Client: My target is a DUF1653 domain-containing protein. The site mixes aromatic and aliphatic side chains with acidic and basic ones, so how does an antibody Fv cover the greasy parts without stranding a charge away from water?

The target sequence is: MTKDKHKININKKYKHFKGNEYLVLHLAKHSETEEDLVVYQALYGEKGIWVRPLSMFTEQVEVNGEIVSRFKEIED

The starting Fv is: VH: QVQLVQSGAEVKKPGASVKVSCKASGYTFTSHSMHWVRQAPGQGLEWMGRIKPSSGDTKYAPRLQDRVTMTRDTSTSTVYMELSSLRSEDTAVYYCARAGHSSLDYWGQGTTVTVSS VL: DVVMTQSPLSLPVTLGQPASISCKSSQSLVNPFGEVQLNWFQQRPGQSPRRLIYEGLLQSSGVPDRFSGSGSGTDFTLKISRVEAEDVGVYYCMQDFQLPLTFGQGTRLEIK

Here is the predicted structure of the unmutated complex.
């Protein structure tokens, strides 16, 4: 059984569960650990470019008994 | 199942050293850092430092920096914490706890170290 | 270092009643993504600490729904909606915004 629950779509917008929006630019690997990383850009403020492990970017979290995504893909 | 199993209780005299082990299982050992936290009798929790098992990189609490050394053995999935120049105030339960994206999610059972003359 | 201050330090509660524990940090614990680097731990008598809440409000796996976290960048609350006998122990907040990791002094919860 594949564990593809960590799939993301490049060039798509994602909304963090705290409300801010981001654009996923690339999927990369950490050169020393080989961990998959998501490269994404804030769509607010100074439009910073950030990196986060794929497993954390795509994880689901529990808030007051409700399961939500840390980052959820959204449409325009 | 994630498990962190620590070495047994130790009794030491002032001036000696102690080395506590923490063996990890149930996950990829190098994917999470390992922290050490101690608790003196009847007291709260004090962070001692952490080691990244992948690189061996360490950070220590400034108050303990001169006396603490953390190492790891990736072949046995074990981290070690060594505290030297022991004093009576080092009497405590010593815990290992792992951290990845979220901090200190699993803790070892604790190792009691008693320092008495 | 970030100073973590808990109140109350002792909390006697009647079984079945709610309990609330406050934690204050000497600086904001909010990262650039709005995630709060604040954790709550429970230590039952004779046991290792167990994480209940991370990022201020996220429940750890296996933690009963009666435990919830809330708060802002410096003021945080752990709530127990209905205290059970097994909840006796000491509760700690901890920040992981920066090293060194620092804990509150602990709140001893007991049944009166």

Consultant: It has to match shape and polarity together, and we can examine that one mutation at a time. The structures and rankings here all come from computer prediction, not laboratory measurement. Each variant is compared with the parent sequence, meaning the best design so far. Residues are numbered sequentially along each chain, without an antibody numbering scheme.

Client: What does light E55->G, in CDR-L2, do?

Consultant: The variant ranks far lower. In the parent sequence, light E55 forms a salt bridge with target R70. Glycine has no side chain to offer, and the prediction no longer settles on a reliable arrangement of the complex. Losing the charge pair is a likely cause, though added loop flexibility could contribute.

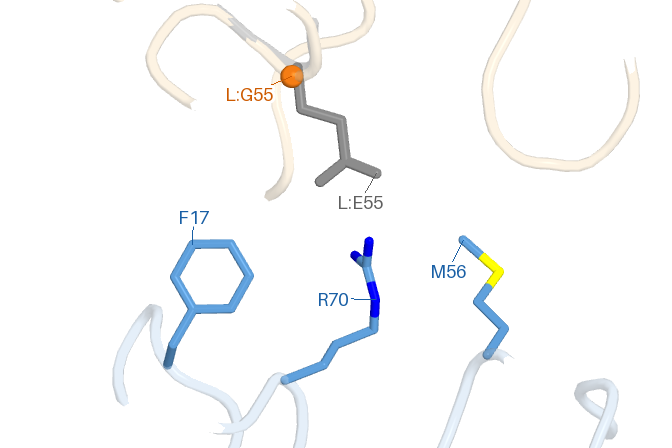
Light E55->G is shown near target F17, M56 and R70, with the old side chain gray, the new residue orange and the target blue. Here and below, any dashes link polar atoms that lie close in one sampled model; the discussion ignores those that don't recur across predictions.

Client: And heavy S55->N, in CDR-H2?

Consultant: The ranking is essentially unchanged. Neither serine nor asparagine makes a lasting contact with the target, so this polar swap presumably has little to act on. The serine stays.

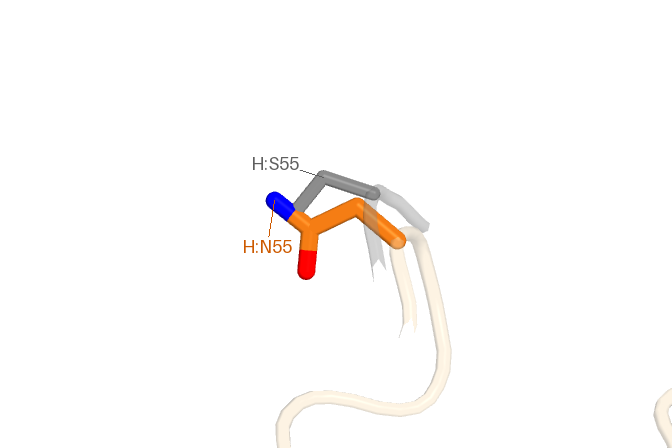
Heavy S55->N is shown with no target residue near enough to draw.

Client: How does light E55->Y fare?

Consultant: It ranks much lower. Tyrosine supplies bulk and a hydroxyl but no negative charge to pair with target R70, and the Fv cannot be placed with confidence. Since both a tiny and a large neutral replacement fall behind, I infer that the carboxylate is what matters.

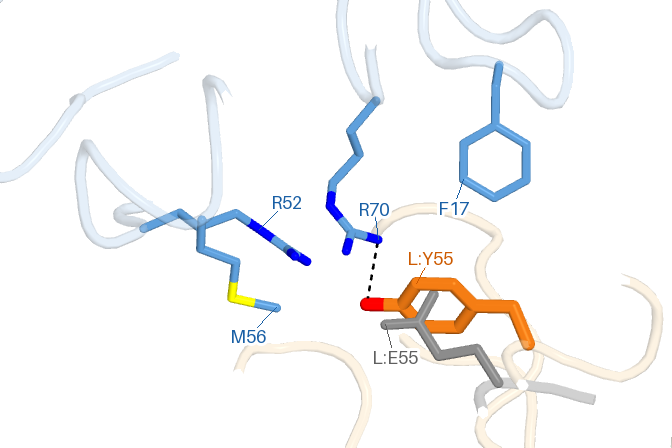
Light E55->Y appears beside target F17, R52, M56 and R70.

Client: What about light P32->Y, in CDR-L1?

Consultant: That one ranks lower. The proline rests against target W50 and has a backbone hydrogen bond with target Y44. The variant's position on the target is too uncertain to describe new contacts. Proline restricts the backbone, so it may hold this loop in a shape that tyrosine does not maintain.

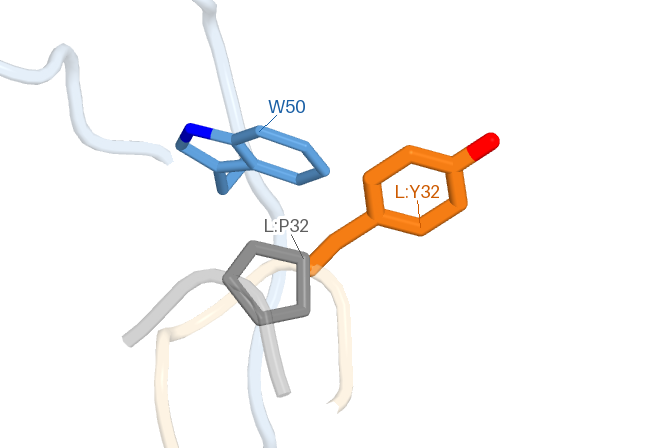
Light P32->Y is drawn with target W50.

Client: What happens with light L58->F, in CDR-L2?

Consultant: It comes out far lower. Leucine sits against target F17 and V61, whereas the phenylalanine variant has no dependable modelled fit. Both side chains are hydrophobic, which suggests that this patch also selects for shape and has trouble accommodating a larger, rigid ring.

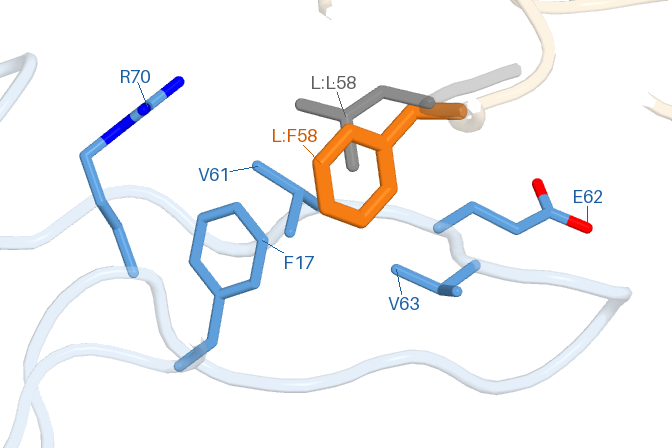
Light L58->F is shown among target F17, V61, E62, V63 and R70.

Client: Where does heavy H101->M, in CDR-H3, land?

Consultant: Far lower than the parent sequence. Histidine packs against target M56, and with methionine no convincing complex emerges. A flexible chain may be a poor substitute for a flat ring here, although that packing alone hardly explains so large a drop.

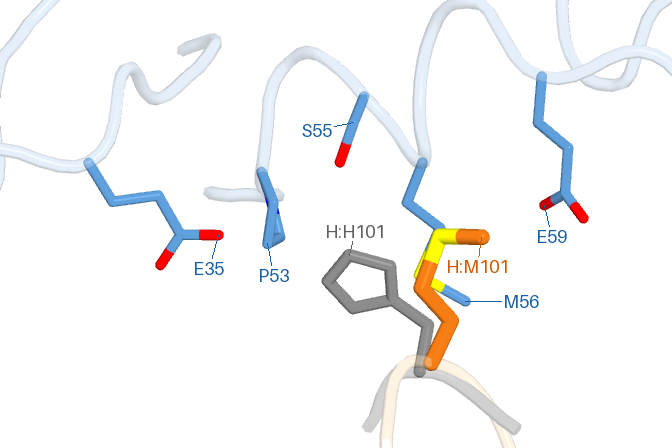
Heavy H101->M appears with target E35, P53, S55, M56 and E59.

Client: What comes of light F33->K, in CDR-L1?

Consultant: This variant also ranks far lower. The phenylalanine nestles among target Y22, Y40, W50 and R52, while lysine leaves the docking unresolved. The mutation removes a ring from an aromatic pocket and would bring a positive charge near an arginine, and either could be costly.

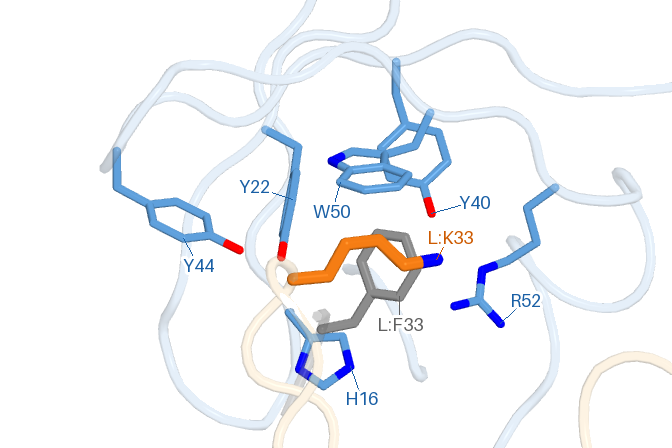
Light F33->K is drawn among target H16, Y22, Y40, Y44, W50 and R52.

Client: And light E35->Q, in the same loop?

Consultant: The ranking is much lower. Light E35 forms salt bridges with target R52 and R70, and both touches and hydrogen-bonds to target H16. With glutamine, the predicted placement becomes unreliable. Glutamine keeps nearly the same size and can still hydrogen-bond, so the missing charge is the most plausible explanation.

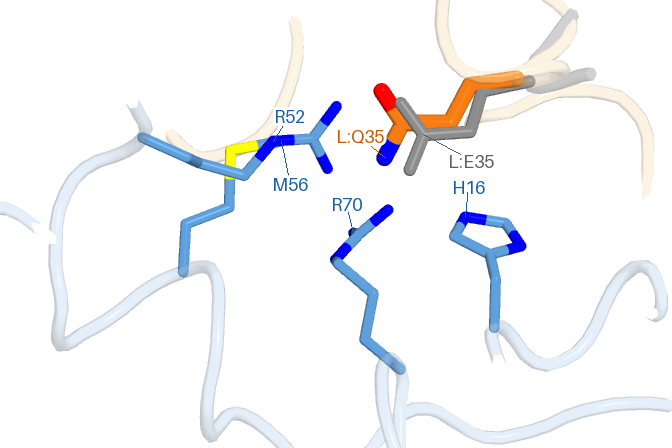
Light E35->Q is shown beside target H16, R52, M56 and R70.

Client: How does light F33->H fare?

Consultant: It ranks higher and becomes the parent sequence. Histidine keeps phenylalanine's packing against target Y22, Y40, W50 and R52, adds contact with target H16 and F71, and hydrogen-bonds to Y40. The pocket seems to suit a flat ring that also carries a polar partner for the tyrosine, a combination that neither phenylalanine nor lysine offers.

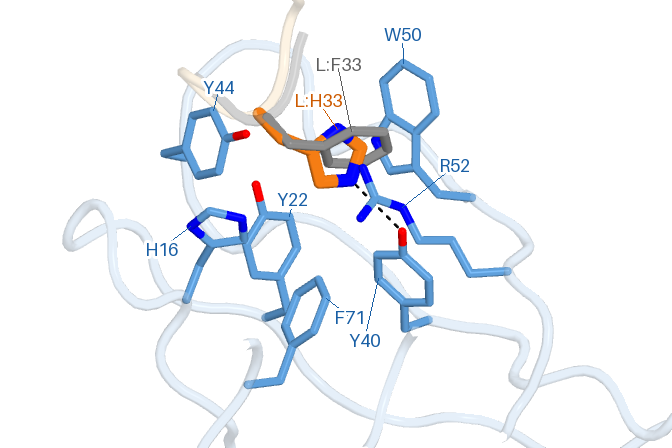
Light F33->H appears among target H16, Y22, Y40, Y44, W50, R52 and F71.

Client: With that in place, what does heavy H101->Y do?

Consultant: It ranks about level. Tyrosine preserves histidine's packing against target M56, reaches target P53, and hydrogen-bonds to the target's E35 and S55. Elsewhere, light Y54 gains a hydrogen bond to target E59. These additions bring no clear benefit, perhaps because the new hydrogen bonds merely replace ones made with water. Heavy H101 stays.

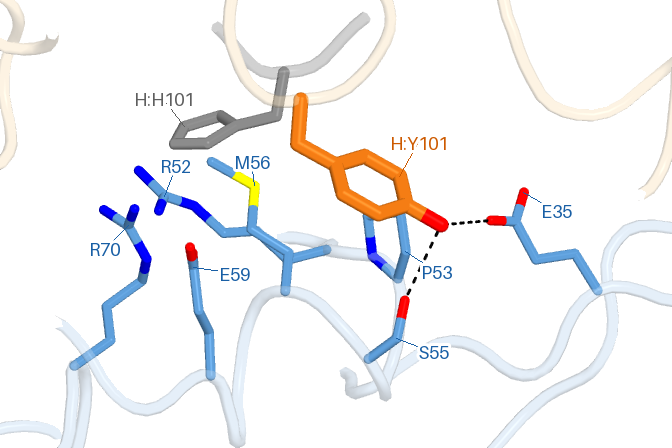
Heavy H101->Y is drawn with target E35, R52, P53, S55, M56, E59 and R70.

Client: What about light L57->E, in CDR-L2?

Consultant: The variant ranks higher, and the mutation joins light H33 in the parent sequence. Leucine simply lies against target V63. Glutamate retains that contact and adds a salt bridge with target K18. Its short hydrocarbon stretch apparently provides enough packing, while its charged tip engages a lysine that leucine cannot pair with.

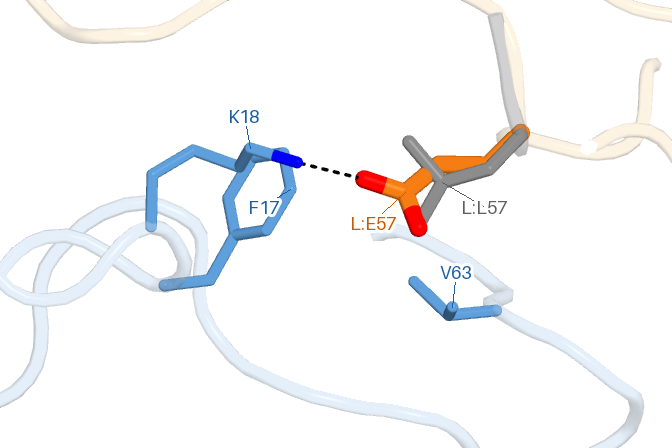
Light L57->E is shown near target F17, K18 and V63.

Client: And light Q59->Y, further along that loop?

Consultant: There is no real change in rank, so glutamine is retained. Both residues pack against target E62 and share a backbone-to-backbone hydrogen bond with it, which may explain the tolerance, since that bond needs no particular side chain. Heavy H101 gains contact with target P53 and a hydrogen bond to target S55. Meanwhile, light E57 loses touch with target V63, and light framework D65 is no longer close to the like-charged target E62.

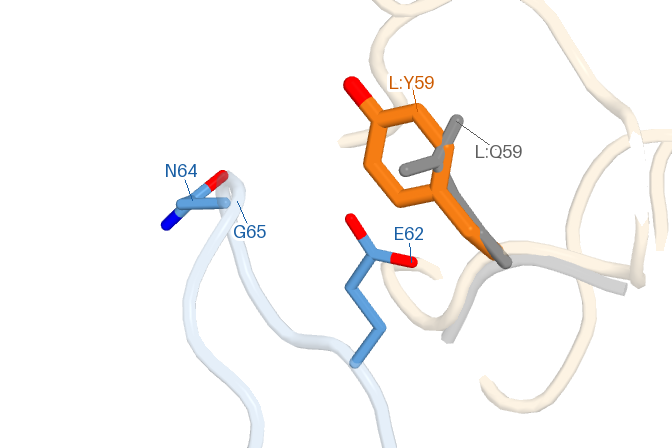
Light Q59->Y appears beside target E62, N64 and G65.

Client: What does heavy H101->Y do now that the parent sequence carries light E57?

Consultant: Again it ranks about the same. In this background, histidine hydrogen-bonds to target E59 as well as packing against target M56. Tyrosine keeps the packing, extends it to target P53, and bonds to target S55 in place of E59. That looks like an even trade, and it is not carried forward.

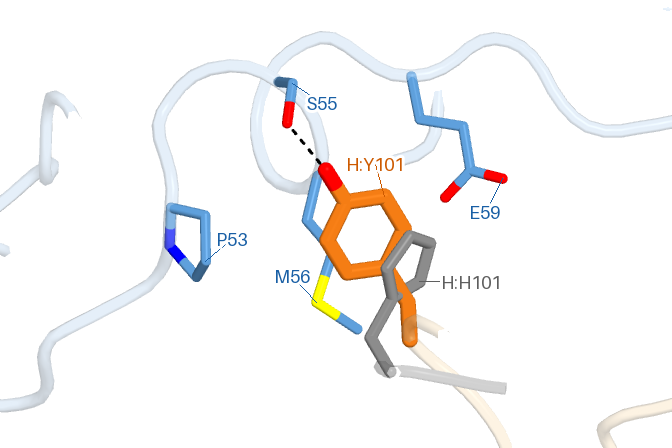
Heavy H101->Y is shown with target P53, S55, M56 and E59.

Client: Where does light E57->W land?

Consultant: Far lower. Tryptophan touches target K18 and V63 but cannot make glutamate's salt bridge. Its neighbors are affected too: light L58 loses contact with target F17, and light Q59 loses its backbone hydrogen bond with target E62. I suspect that the bulky ring displaces this stretch of CDR-L2, compounding the loss of charge.

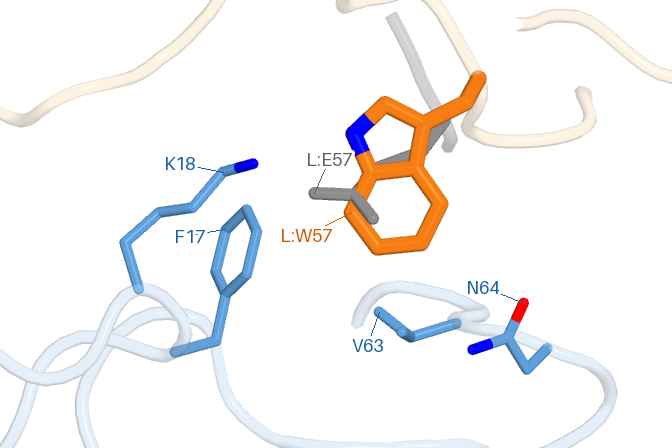
Light E57->W is drawn near target F17, K18, V63 and N64.

Client: What happens with heavy H101->F?

Consultant: The rank holds roughly steady, and histidine remains. Phenylalanine packs against target M56 and P53 but gives up the hydrogen bond to target E59, which gains one from light Y54 instead. With histidine, tyrosine and phenylalanine comparable, and methionine far behind in the starting background, an aromatic ring appears to be the useful feature.

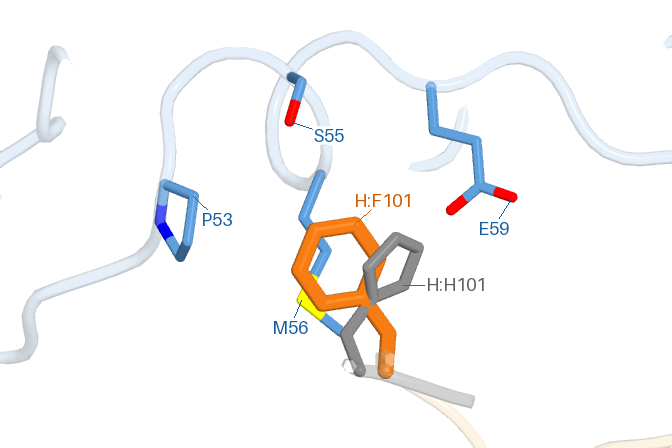
Heavy H101->F appears with target P53, S55, M56 and E59.

Client: How does light L58->H fare?

Consultant: It ranks lower. Like leucine, histidine contacts target F17 and V61, and it adds a hydrogen bond to the backbone of target E62. Light Y54 also gains a hydrogen bond to target E59, while light P32 loses its backbone bond with target Y44. A polar ring probably suits this greasy patch less well than leucine does. Taken with the phenylalanine result, that points to a preference for an aliphatic shape.

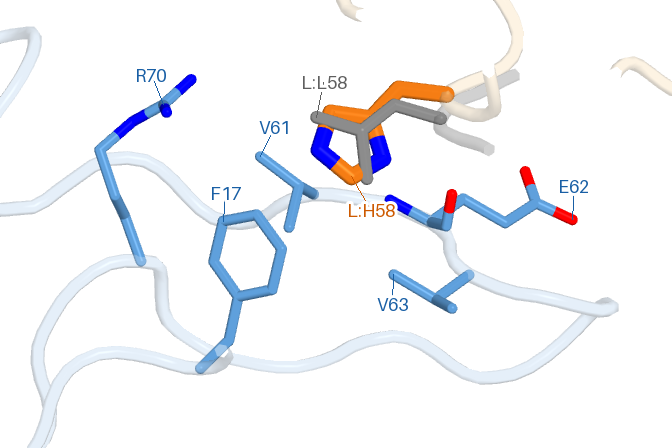
Light L58->H is shown among target F17, V61, E62, V63 and R70.

Client: What comes of light E35->Y?

Consultant: That variant ranks far lower. Glutamate's salt bridges with target R52 and R70 are unavailable to tyrosine, and the complex is too uncertain to say whether the contact with target H16 survives. As with glutamine, the missing charge is the likely problem, and extra bulk may add to it.

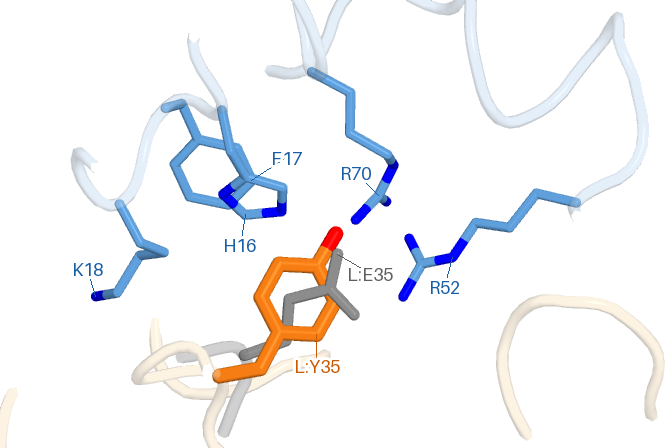
Light E35->Y is drawn beside target H16, F17, K18, R52 and R70.

Client: Which design is best overall?

Consultant: The one carrying light F33->H and light L57->E, with the heavy chain unchanged. It ranks far higher than the start, although its predicted interface is only moderately confident and whether it really binds is unknown.

Its sequence is: VH: QVQLVQSGAEVKKPGASVKVSCKASGYTFTSHSMHWVRQAPGQGLEWMGRIKPSSGDTKYAPRLQDRVTMTRDTSTSTVYMELSSLRSEDTAVYYCARAGHSSLDYWGQGTTVTVSS VL: DVVMTQSPLSLPVTLGQPASISCKSSQSLVNPHGEVQLNWFQQRPGQSPRRLIYEGELQSSGVPDRFSGSGSGTDFTLKISRVEAEDVGVYYCMQDFQLPLTFGQGTRLEIK

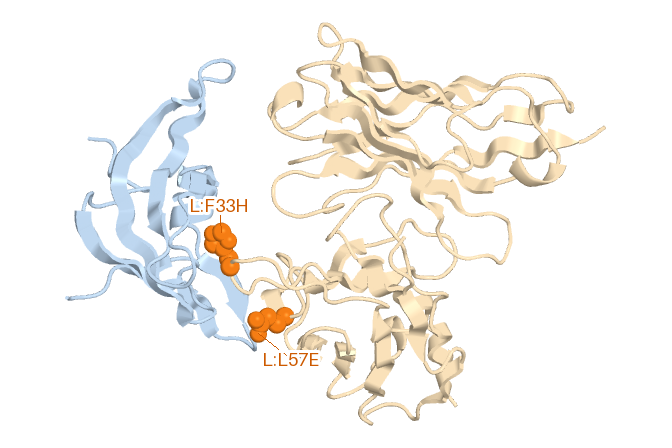
The whole final complex is shown with the target pale blue, the binder pale orange and the side chains that differ from the start as orange spheres.

Client: So what does this target want from a binder?

Consultant: The predictions favor an interface carried mainly by CDR-L1 and CDR-L2, with acidic side chains facing the target's basic ones. Light E35 pairs with target R52 and R70, light E55 with target R70, and light E57 with target K18.

Around those charges, they favor closely fitted shapes: a small hydrogen-bonding ring at light 33 for the aromatic pocket around target Y40, proline at light 32 against target W50, and leucine at light 58 against target F17 and V61. Heavy 101 does about equally well with histidine, tyrosine or phenylalanine beside target M56. Light 59 keeps its backbone bond to target E62 with either glutamine or tyrosine.

They disfavor neutral replacements for those glutamates, lysine in the aromatic pocket, methionine at heavy 101, and the aromatic rings tried at light 32, 57 and 58. Extra contacts alone do not ensure a higher rank. The predicted gains come where a mutation keeps the existing packing and adds a well-matched polar partner.